Target: methyltransferase family protein from Paenibacillus taihuensis.

Target sequence: MKAMYRNIHRVLKTGGYSVMFDVHPFMRPFSGEAGTLEVVKPYDKTGPIGDVPRYRWRVQDFVNAIVSSGLSLARLEEMYAVDGTFWVDESDDDVKQPSQAELDSYCDWKSNPLAALPQWLAVRSVK

Starting minibinder sequence: GYKLFEVPGDFDALDKLADYDPDSPEELAEAMGAQEVDVDADDEEELLAIARDIFEKAFKLKGYQDAFFAFDD

Folding the sequences together gives this model.
């Protein structure tokens, strides 16, 4: 994270912008199954995860990496999925696809508690 | 305008970029293994809407390890 934002700072012109868009860190602790809040990982377990490795950064990790690079945080947006397909695993051809009514219910936080939290993070950095 | 790049899901492992000094956003994107995405966005709000739509489609295929970066050109 820090090395990446240091390089972003290096390549931006003065007054230039960089925007990062990723899965919101609030989604990372959960299994991702619609209708449940099954916690499978602590929020602060950022990595390394596995042998690649992978990281699951927190909101503070993005903000602190930006600021420590010398960039200014210009805007942070927490956004919701366009529709219920966010929670659908389409990687398995044997999995029955949800009906439109089921997809709509995934966006209703009273049916799917994960919908009460944002799915996306966007962060704007300025040199 | 904007140039939008889709970065592979292992981009966080690229902390090795500490020893790489790219001279442009395009060189940084190449070092991250990123693919440029053709976008026609007039402002950041349009850009984010496009990135979200592309990412939601790719997320189901790749397991949501990709990220997007855009640079003001």

All structures and binding effects were computed, not measured, and may be mistaken.

## Variant 1: R52E and A67L

With R52E and A67L, the binder's predicted hold on the target loosened. In the starting design, R52 in helix 3 lay against target F21, V82 and W120, and A67 in strand 2 met target D22. The variant could not be placed reliably, so its contacts offered no explanation, and neither swap could be singled out.

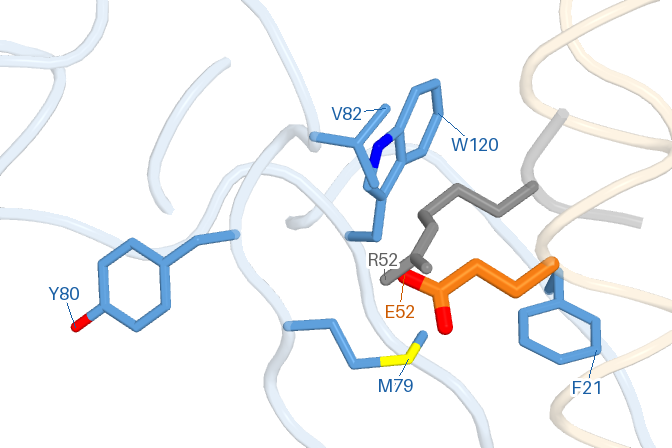
R52E near target F21, V82 and W120, with the old side chain gray, the new one orange and target residues blue. These views use one predicted model apiece and draw its polar contacts as dashes; the text goes by what most predictions agree on, which may be fewer bonds.

## Variant 2: D12S and R52Q

For D12S and R52Q, modelled binding stayed about level with the current lead, still the starting design. In helix 1, serine gave up the contacts of D12 with target Y55 and W57, including a hydrogen bond to W57. Binder Q52 remained against target F21 and W120, exchanged V82 for M79 and hydrogen-bonded to the Y80 backbone. A positive charge at position 52 therefore seemed dispensable.

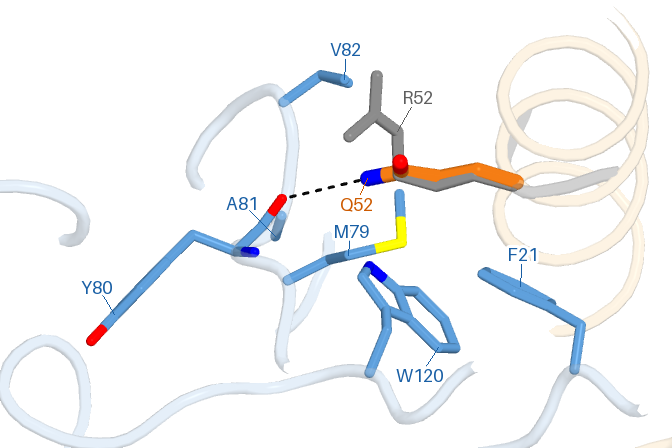
R52Q among target F21, M79, Y80, V82 and W120.

## Variant 3: P22D and D73E

The binder with P22D and D73E was a weaker predicted hit than the current lead. Both positions lay in loops: P22 had rested on target N7 and V11, its backbone hydrogen-bonded to R10, while D73 had a backbone hydrogen bond with target K13. No dependable binding mode emerged. Replacing a rigid, nonpolar ring with a charge may have hurt, although D73E could also have contributed.

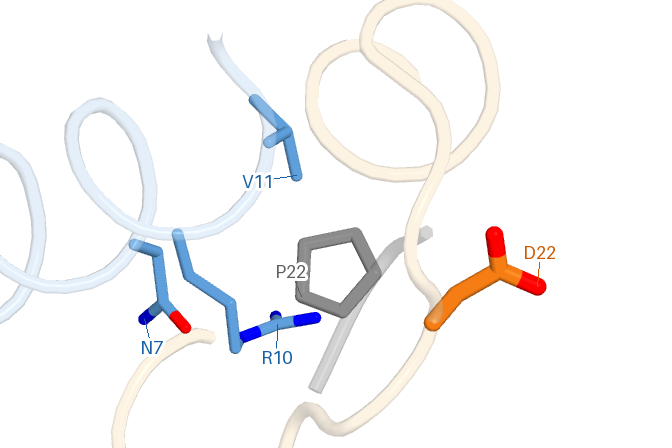
P22D beside target N7, R10 and V11.

## Variant 4: D12I and D23W

As long as D12I and D23W were included, the binder was expected to underperform the current lead. Binder D12 had hydrogen-bonded to target W57, and loop residue D23 had formed a salt bridge with target R10. Neither replacement could reproduce those interactions, a plausible cost, but the variant's placement was uncertain and the swaps were not separated.

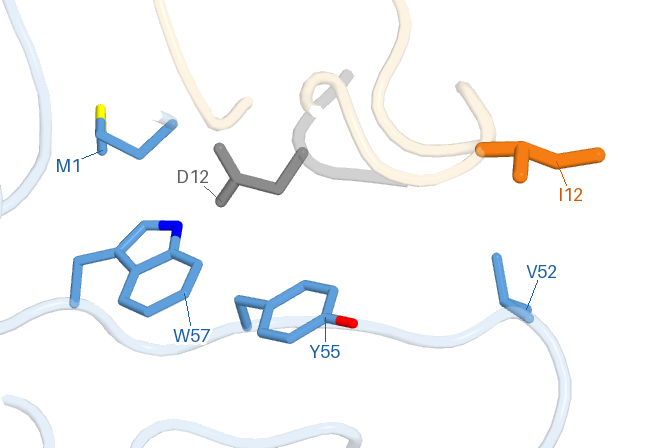
D12I, laid onto the earlier design's pose, near target V52, Y55 and W57.

## Variant 5: L28H

Applied to the current lead, L28H disfavored predicted binding. The leucine, in helix 2, had nestled against N7, I8 and V11 on a target helix. Histidine is more polar and differently shaped, and probably suited this largely nonpolar patch poorly. The new complex was too uncertain to show its contacts.

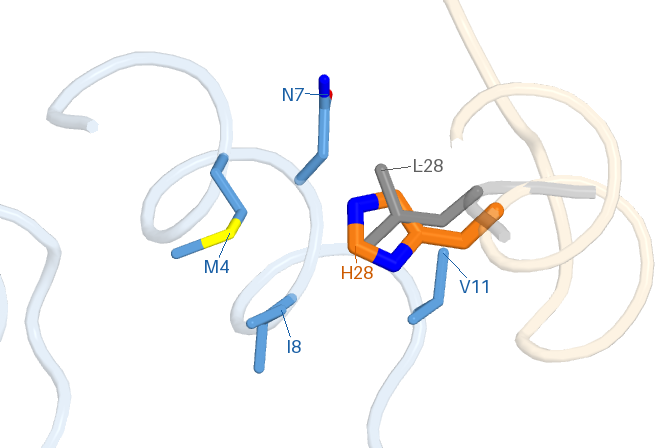
L28H facing target M4, N7, I8 and V11.

## Variant 6: P22W

What P22W produced was weaker computed binding, again without a trustworthy arrangement on the target. Both variants lacking this proline had now fallen behind, one with an acid and one with a bulky aromatic. Its compact fit against target N7 and V11, or its restraint of the binder loop, may thus have mattered more than hydrophobicity alone.

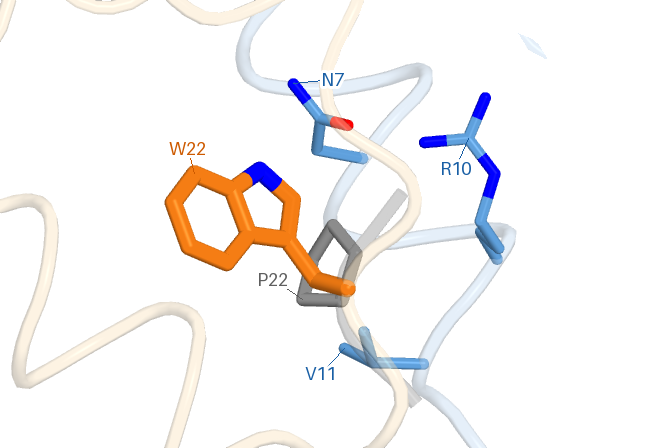
P22W beside target N7, R10 and V11.

## Variant 7: L17V and F68M

With L17V and F68M, the modelled hold on the target was essentially unchanged. In helix 1, L17 had made a backbone hydrogen bond with target N7, which valine only grazed. In strand 2, methionine preserved both the backbone pairing and the packing of F68 with target F21, suggesting that a flexible nonpolar chain could stand in for the ring. Neither swap was kept.

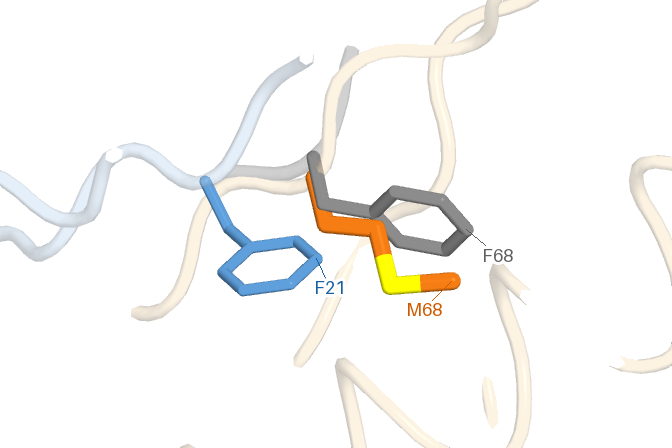
F68M next to target F21.

## Variant 8: F68W and A70Y

For F68W and A70Y, predicted binding deteriorated relative to the current lead. These positions had paired binder strand 2 with a target strand through backbone hydrogen bonds to F21 and V19, respectively. Larger side chains may have crowded that pairing, but no reliable complex was available to confirm this or to divide the blame.

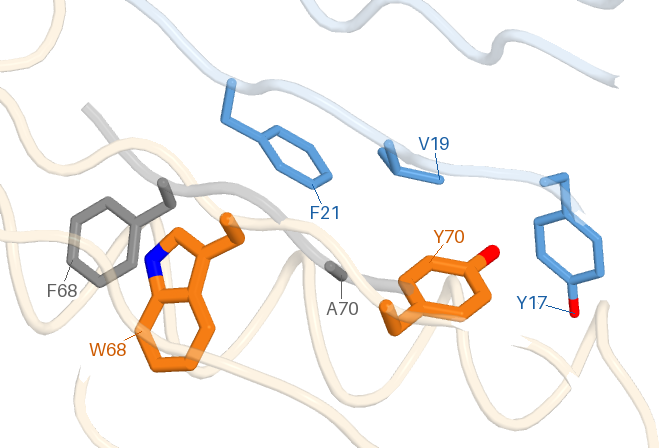
F68W and A70Y along target Y17, V19 and F21.

## Variant 9: E45D and A51I

The binder with E45D and A51I, both in helix 3, was a stronger predicted hit than the current lead. E45 had lacked any lasting target contact, whereas D45 formed a salt bridge with target R75, despite lying near the like-charged E77. I51 offered target F21 more nonpolar surface than alanine had.

Elsewhere, binder R52 gained a hydrogen bond to the target Y80 backbone, and binder F59 reached target F86. Either swap could have driven the gain, and both were carried forward.

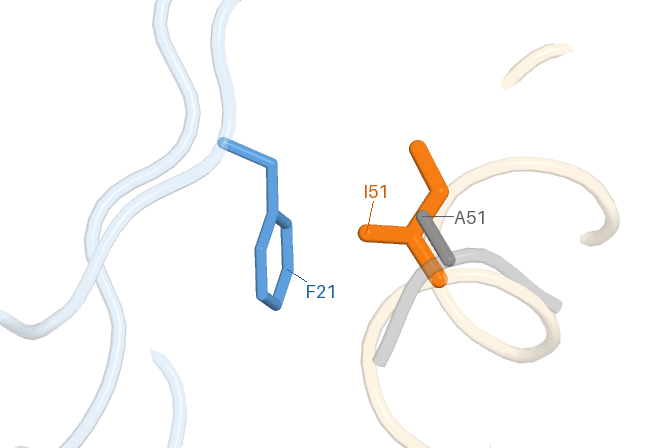
A51I next to target F21.

## Variant 10: F69L

With F69L included, the binder was expected to outbind the current lead by a wide margin. In strand 2, phenylalanine had contacted target M4, I8 and M20, and leucine retained I8 and M20. Binder E44 gained a salt bridge with target R75 and binder F71 reached target V11, while binder A70 lost a backbone hydrogen bond to target S18.

The smaller side chain may have let the surrounding interface settle better, although its own contacts did not explain so large a gain. This variant became the current lead.

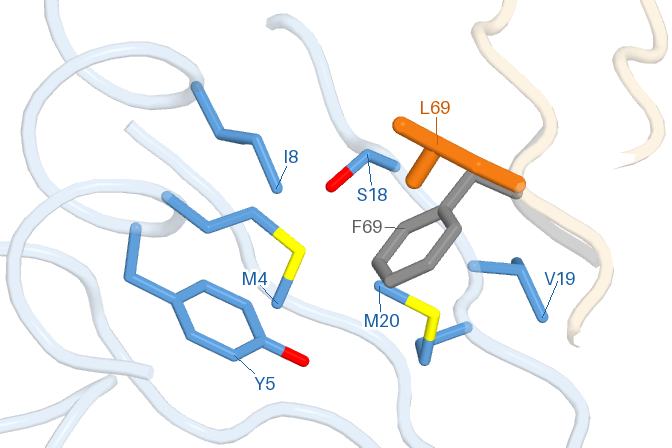
F69L among target M4, I8 and M20.

## Variant 11: F68W

Applied alone to the current lead, F68W disfavored computed binding. The backbone hydrogen bond with target F21 survived, but binder E44 lost its salt bridge with target R75. Since methionine had been tolerated here in variant 7, the bulk of tryptophan was a plausible cause, though the local contacts showed no change.

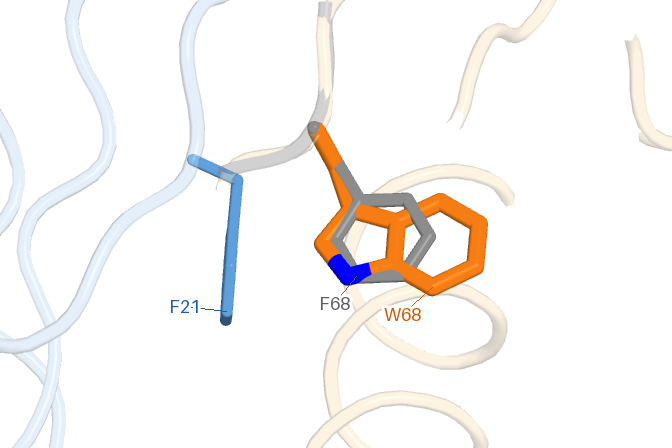
F68W next to target F21.

## Variant 12: A67M

What A67M produced was practically unaltered binding in the prediction. Alanine had touched only target D22, whereas methionine also extended to M4 and M20. The added contact brought no clear benefit, perhaps because ordering a flexible side chain has its own cost, and the swap was not retained.

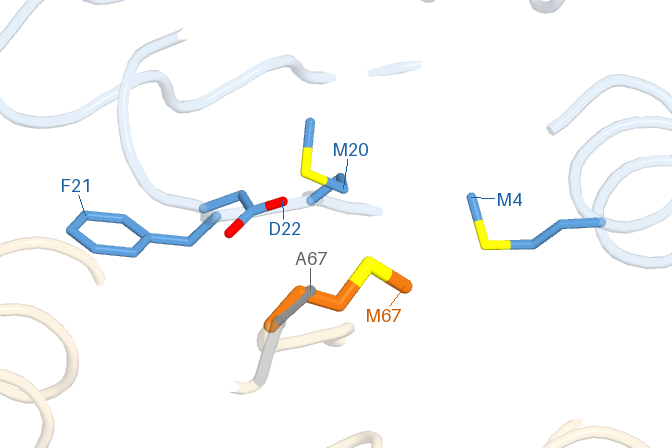
A67M near target M4, M20 and D22.

## Variant 13: L48F

With L48F, the binder's predicted grip loosened. In the current lead, this helix 3 leucine lay against target E77, M79 and A122. Phenylalanine kept E77 and reached V19 but left M79 and A122. Binder E44 also lost contact with target V19, and binder R52 with target M79, suggesting that the rigid ring disturbed its neighbors' fit.

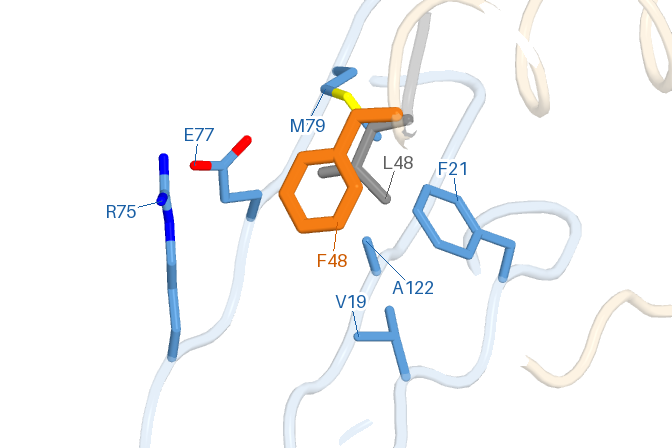
L48F among target V19, E77, M79 and A122.

## Variant 14: E56L

For E56L, modelled binding deteriorated sharply relative to the current lead. The helix 3 glutamate had contacted target A81, V82, F86 and W120, hydrogen-bonding to W120 and the V82 backbone. Leucine, whose side chain cannot form such bonds, touched only V82. Binder E44 and L48 also lost interactions, and new contacts from binder K60 and L61 did not compensate. The glutamate's hydrogen bonds apparently outweighed any repulsion from nearby target D83.

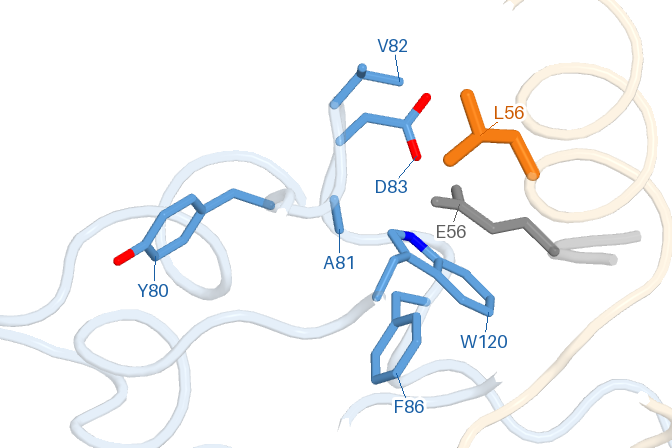
E56L near target A81, V82, D83, F86 and W120.

## Variant 15: D12S and Y20F

The binder with D12S and Y20F was a weaker computed hit than the current lead. D12 had rested on target Y55, whereas serine merely brushed V52, P53 and Y55. Binder loop position 20 went from skimming target N7 to a backbone hydrogen bond with R6. Binder D10 gained salt bridges with target R28 and R56, while binder L28 lost target V11. These mixed changes gave no clear explanation. D12S had been tolerated in variant 2, but in another background, so Y20F could not be assigned the loss.

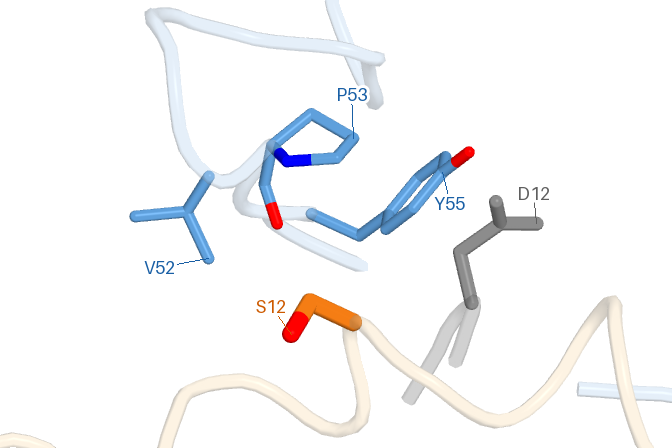
D12S beside target V52, P53 and Y55.

## Variant 16: F55H

As long as F55H was included, the binder was expected to track the current lead closely. In helix 3, phenylalanine had covered target F21, D22, V23 and W120. Histidine kept F21 and W120, while binder E56 lost its packing against target V82. A flat ring beside the target aromatics may have been sufficient. The swap was not adopted.

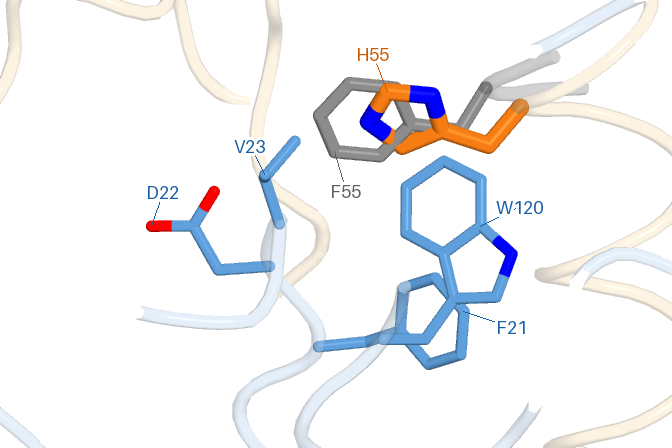
F55H among target F21, D22, V23 and W120.

## Final design and target preferences

The best design was variant 10, which carried E45D, A51I and F69L and was predicted to bind far better than the start, with a confidently modelled interface.

Final sequence: GYKLFEVPGDFDALDKLADYDPDSPEELAEAMGAQEVDVDADDEDELLAIIRDIFEKAFKLKGYQDAFLAFDD

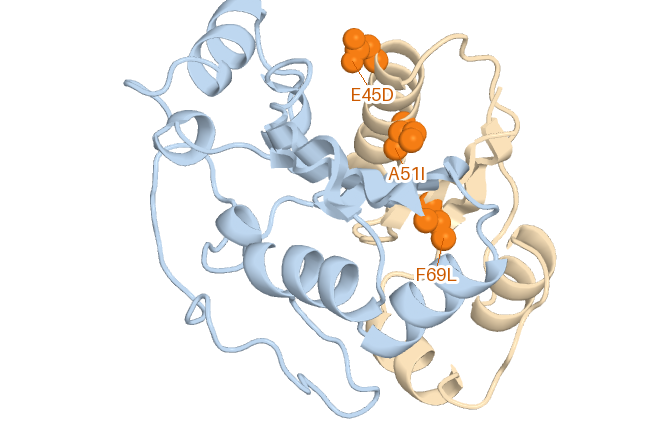
The whole final complex, with the target pale blue, the binder pale orange and the side chains changed by E45D, A51I and F69L as orange spheres.

The predictions favored a binder whose strand residues 68, 70 and 72 paired through the backbone with target F21, V19 and Y17. Moderate side-chain size suited this strand: leucine at 69, facing target I8 and M20, gave the clearest gain, and position 68 accepted phenylalanine or methionine but fared worse with tryptophan.

Along binder helix 3, the predictions favored leucine over phenylalanine at 48 and strongly preferred a hydrogen-bonding glutamate to leucine at 56, beside target V82 and W120. Aspartate at 45, near target R75, and isoleucine at 51, against target F21, helped as a pair. Arginine or glutamine served at 52, and phenylalanine or histidine at 55.

Against the target helix bearing N7, I8, R10 and V11, the favored binder kept proline at 22 and a nonpolar leucine at 28, with less direct support for an acid at 23. Overall, the predictions argued against adding aromatic bulk at binder positions 22, 48 and 68, placing polar histidine at 28, and removing the side-chain hydrogen bonds at 56.